The starting design was a 78-residue minibinder that lay with its second and third helices against an OB domain-containing protein from Actinomycetes.

Target sequence: MTDDDATTPLPLVRVREVLDGDVPDGTHVVAHGTLEDVTVKTNQQTGQWAMGRLVDGNDSIDFWMFPRAFARTGRSCVETAGPIAATACVSGPPERTALIINSIERIEPHP

Starting binder: RIRLSPRTLRYYRRPLLRLMGRIARRHGVPVPEGEPIALDAISDVMLARLLFDAAEELFRKYGIDATASELADAVMTQ

The interface centered on the target's Trp64 and Phe66. Binder Ala48, Leu51, Phe52, Ala68 and Ser69 gathered around the tryptophan, while Asp44, Leu47, Leu51 and Met76 met the phenylalanine. All structures and changes in binding described here were computed, and none was checked by experiment.

Round 1 tried S69R in helix 3, where the serine touched and hydrogen-bonded to target Trp64. For this binder, predicted association was disfavored relative to the starting design, which remained the working design. The arginine lay against target Met51 and Trp64 and formed a salt bridge with Asp62, but lacked the hydrogen bond. Its bulk may have cost more than the charge pair returned.

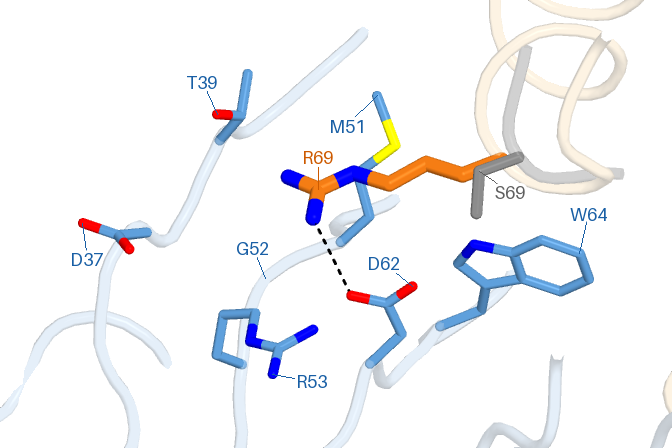
S69R near target Met51, Asp62 and Trp64, with the old side chain gray, the new one orange and target residues blue. Only one of the repeated predictions is pictured each time, with dashes for its possible hydrogen bonds; the text follows the consensus of the predictions, so the two can differ.

Round 2 made D44M, replacing a helix 2 aspartate that rested on target Phe66. The mutation was expected to weaken the complex greatly and was dropped. The methionine could not be placed reliably in the model, so no contacts were available to explain the loss.

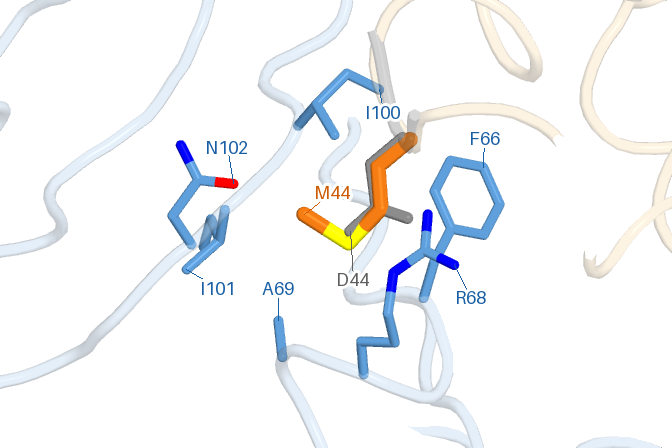
D44M beside target Phe66, Arg68 and Ile100.

Round 3 changed the binder's C-terminal glutamine, which touched target Gln44, with Q78N. This binder was predicted to bind more avidly than the working design and took its place. Asn78 paired backbone to backbone with target Thr42, nestled against Asn43 and Gln44, and hydrogen-bonded to Gln45 and the Gln44 backbone. The shorter amide probably let the tail settle closer to this polar edge.

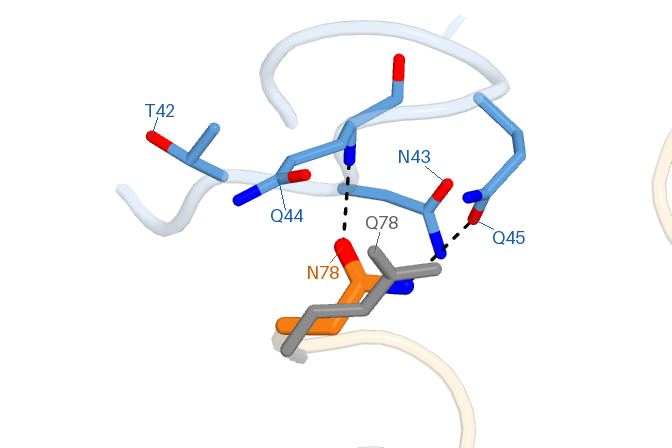
Q78N alongside target Thr42, Asn43, Gln44 and Gln45.

Round 4 introduced A68R at a helix 3 alanine in contact with target Trp64. Against the working design, it lowered computed affinity and was discarded. The arginine still met target Trp64 and added hydrogen bonds to Ser91 and the Arg96 backbone. However, binder Phe52 lost touch with target Trp64 and Ser91, and binder Arg49 lost its salt bridge to target Asp25. The long side chain likely disturbed the packing around it.

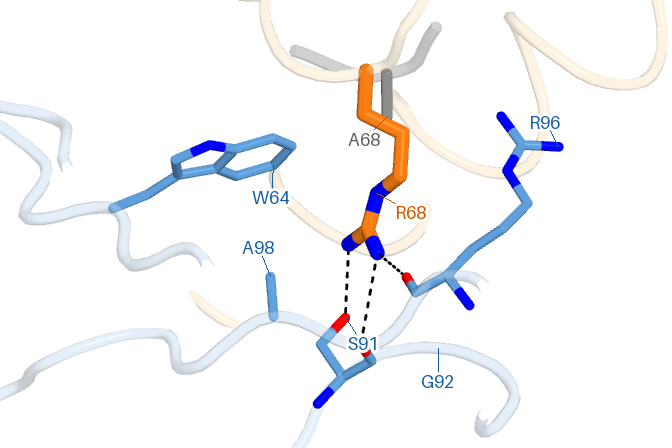
A68R among target Trp64, Ser91 and Arg96.

Round 5 looked at L47A, trimming a helix 2 leucine that leaned on target Phe66. The prediction was essentially no change in binding, and the leucine stayed. Ala47 only grazed target Phe66, binder Leu51 lost contact with that ring, and the salt bridge from binder Arg49 disappeared, while binder Asp40 reached target Thr46. Either the leucine contributed little or the shifts offset one another.

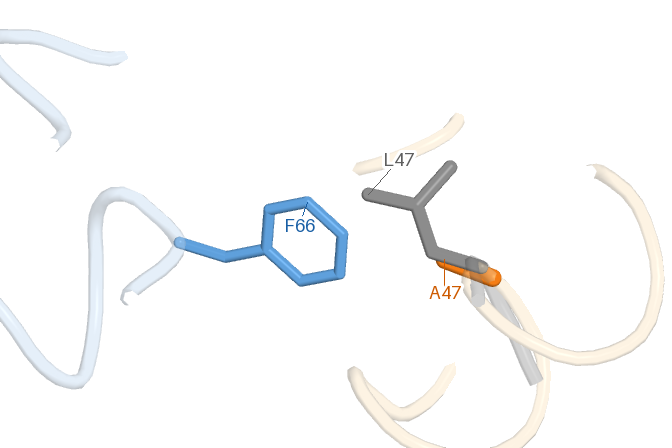
L47A next to target Phe66.

Round 6 tested M76F in helix 3. The methionine lay against target Trp49 and Pro67, and its backbone hydrogen-bonded to Asn43 and Trp49. The mutation seemed to diminish modelled affinity sharply and was not kept. Phe76 touched target Trp49, Phe66 and Pro67, but the backbone bond to Trp49 was gone, as was the bond from binder Asn78 to target Gln45. A rigid ring may have shifted a backbone that the flexible methionine had left well placed.

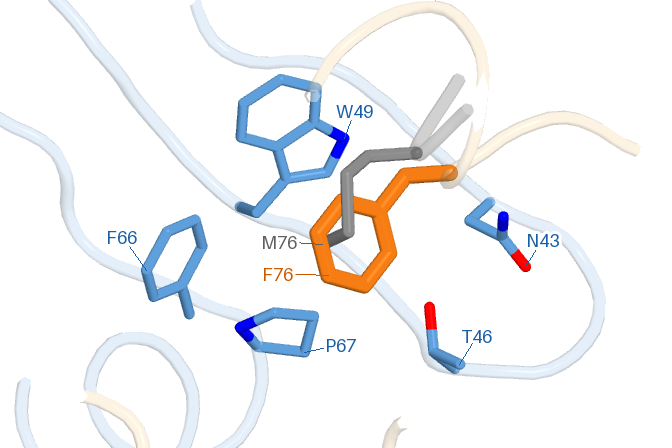
M76F among target Asn43, Trp49, Phe66 and Pro67.

Round 7 made L51F at the helix 2 leucine spanning target Trp64 and Phe66. Predicted association was strongly favored over the working design, and the mutation was carried forward with Q78N. Phe51 had the same partners as the leucine, so the gain presumably came from closer fit, with a broad ring covering the aromatic surface more fully.

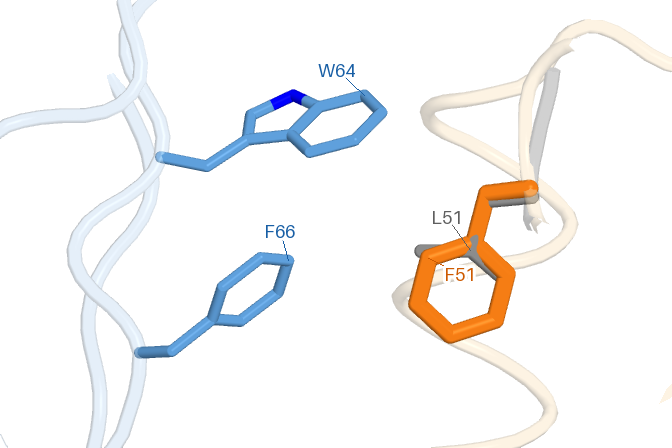
L51F with target Trp64 and Phe66.

Round 8 applied the same substitution a helical turn away, L47F, where the leucine contacted target Phe66. It was expected to weaken the complex and was set aside. Phe47 kept that partner, and elsewhere binder Leu39 met target Thr46 and binder Asp65 formed a salt bridge with target Arg96. These contacts did not explain the decline, although the tolerance for alanine suggested that this position had little use for bulk.

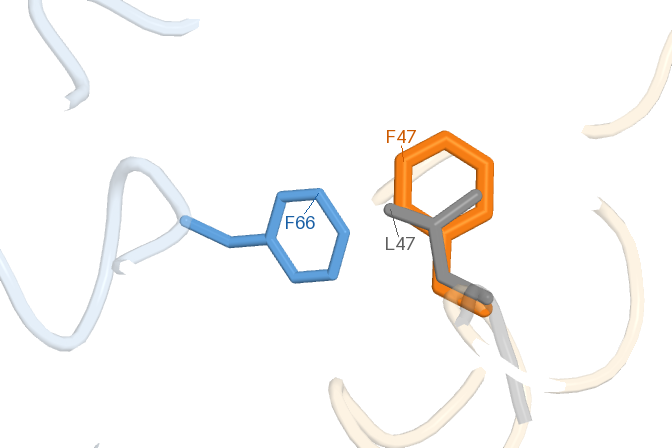
L47F next to target Phe66.

Round 9 tried K61R at a helix 2 lysine with no lasting contact to the target. This binder was predicted to bind about as avidly as the working design, which kept its lysine. The arginine found no regular partner either, as might be expected for a like-charged swap outside the interface.

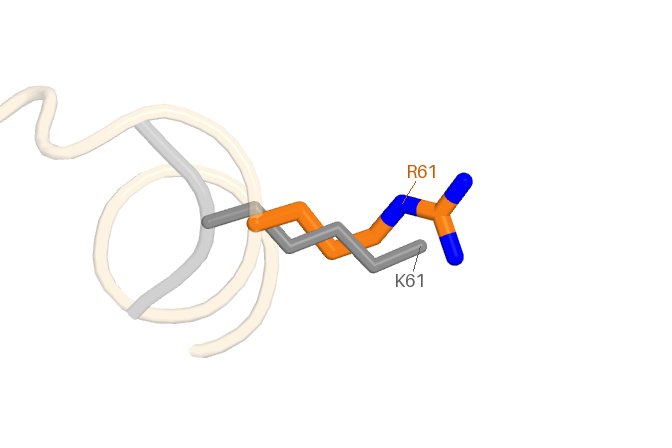
K61R, with no target residue near enough to be drawn.

Round 10 introduced I42V in a binder loop, where the isoleucine backbone hydrogen-bonded to target Arg68. Computed affinity stayed near the working design's baseline, and the mutation was not adopted. Valine made the same bond, which probably depended little on the side chain.

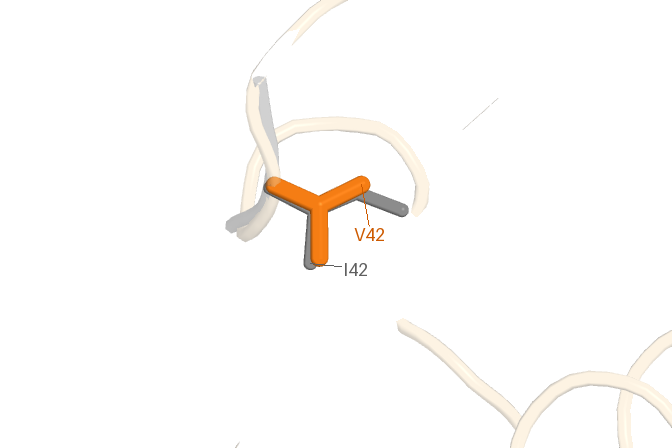
I42V, shown without target residues because none lay close enough.

Round 11 examined L39T in the same loop, at a leucine that only brushed target Arg68. The prediction was enhanced binding, and L39T joined the working design. Thr39 itself made just glancing contact with target Thr46 and Arg68, but binder Asp40 now rested on target Thr46 and binder Met76 on target Phe66. The benefit may have been indirect, with the smaller polar residue letting the loop reseat.

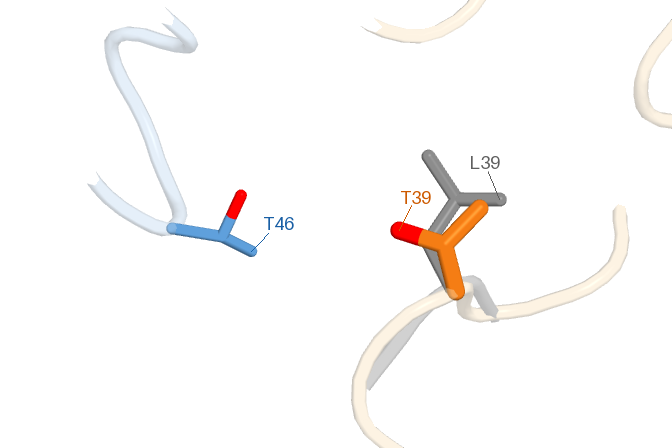
L39T near target Thr46.

Round 12 tested D44Y. By then the aspartate both touched target Phe66 and formed a salt bridge with target Arg68. The mutation appeared to diminish predicted affinity severely and was rejected. Tyrosine lay against both residues and hydrogen-bonded to the arginine's backbone, but the salt bridge vanished, along with the backbone bond from binder Ile42 to that arginine. Since methionine had also fared badly, a short, negatively charged side chain was likely what this site needed.

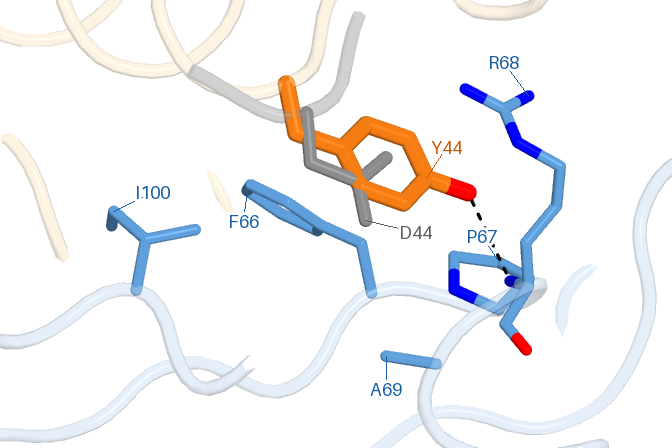
D44Y beside target Phe66, Pro67 and Arg68.

Round 13 made F52W in helix 2, where the phenylalanine sat against target Trp64, Ser91, Gly92 and Pro93. Modelled association was on par with the working design, so phenylalanine remained. Tryptophan kept those partners, reached target Arg96 and hydrogen-bonded to Ser91. The smaller ring apparently already supplied most of the useful packing.

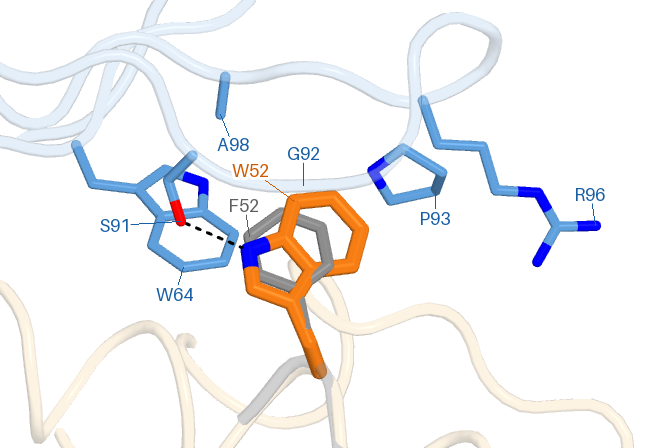
F52W among target Trp64, Ser91, Gly92, Pro93 and Arg96.

Round 14 tried D40Y at a loop aspartate that touched target Thr46 and bonded through its backbone to target Arg68. It was expected to leave the complex about as stable and was not retained. Tyrosine preserved both interactions, and binder Thr77 gained a hydrogen bond to target Trp49. The backbone probably mattered more here than the charge.

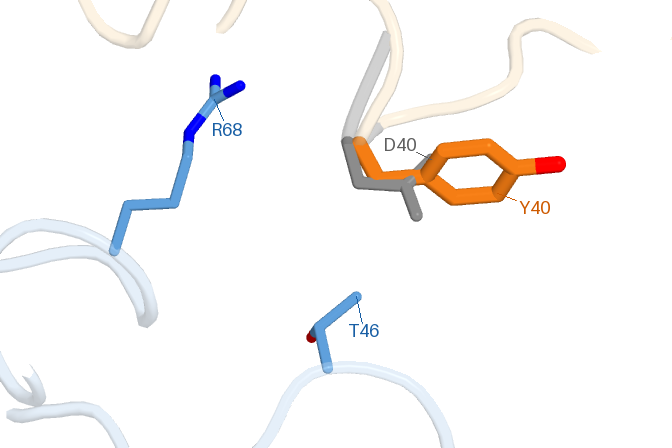
D40Y near target Thr46 and Arg68.

Round 15 introduced S69G, removing the side chain of the serine that contacted and hydrogen-bonded to target Trp64. This binder was predicted to bind roughly as avidly as the working design, which was left unchanged. Glycine scarcely reached target Met51 and Trp64 and made no hydrogen bond. That bond thus seemed dispensable, pointing to size or charge as arginine's earlier problem.

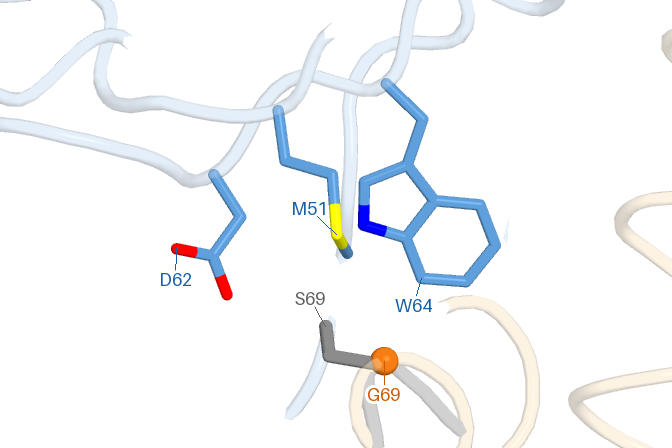
S69G near target Met51, Asp62 and Trp64.

Round 16 tested F52L at the ring lying against target Trp64, Ser91, Gly92 and Pro93. Relative to the working design, it lowered computed affinity and was dropped. Leucine retained only target Ser91, and binder Met76 came away from target Phe66. New contacts from binder Ala72 to target Trp49 and from the binder Asn78 backbone to target Gln44 did not compensate. With tryptophan tolerated, an aromatic ring seemed necessary to span this patch.

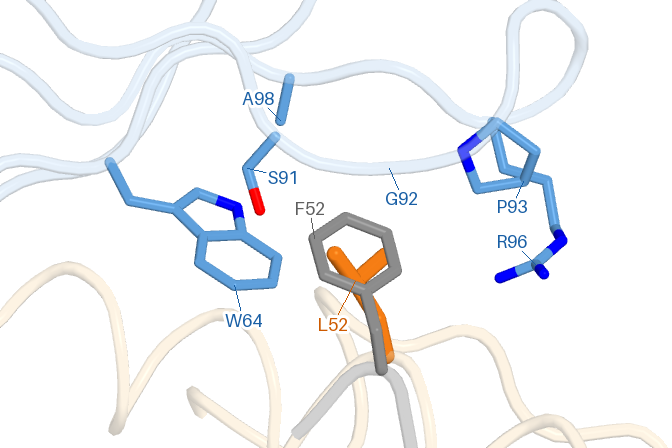
F52L among target Trp64, Ser91, Gly92 and Pro93.

The best design overall carried L39T/L51F/Q78N. It was predicted to bind far better than the starting design, and its interface was modelled with confidence.

Final binder: RIRLSPRTLRYYRRPLLRLMGRIARRHGVPVPEGEPIATDAISDVMLARLFFDAAEELFRKYGIDATASELADAVMTN

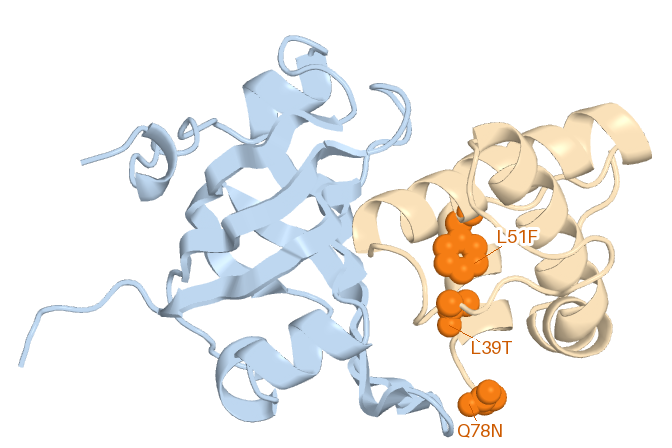
The final complex, with the target pale blue, the binder pale orange and the L39T/L51F/Q78N side chains as orange spheres.

The predictions favored a binder that covered target Trp64 and Phe66 with well-placed aromatic rings: phenylalanine at binder position 51 and phenylalanine or tryptophan at 52. Beside these they favored small residues at 68 and 69, and leucine or alanine at 47. Around that core, they preferred binder Asp44 paired with target Arg68, a flexible binder Met76 against target Trp49, binder Asn78 along the target's Thr42 to Gln45 edge, and threonine over leucine at binder position 39. Binder positions 40, 42 and 61 tolerated the one substitution tried at each.

The changes to avoid were trading the acid at binder position 44 for a larger neutral residue, giving up the ring at 52, and placing phenylalanine at 47 or 76 or arginine at 68 or 69. Several of these added contacts while lowering predicted affinity, so a new interaction was worth having only when the surrounding fit survived.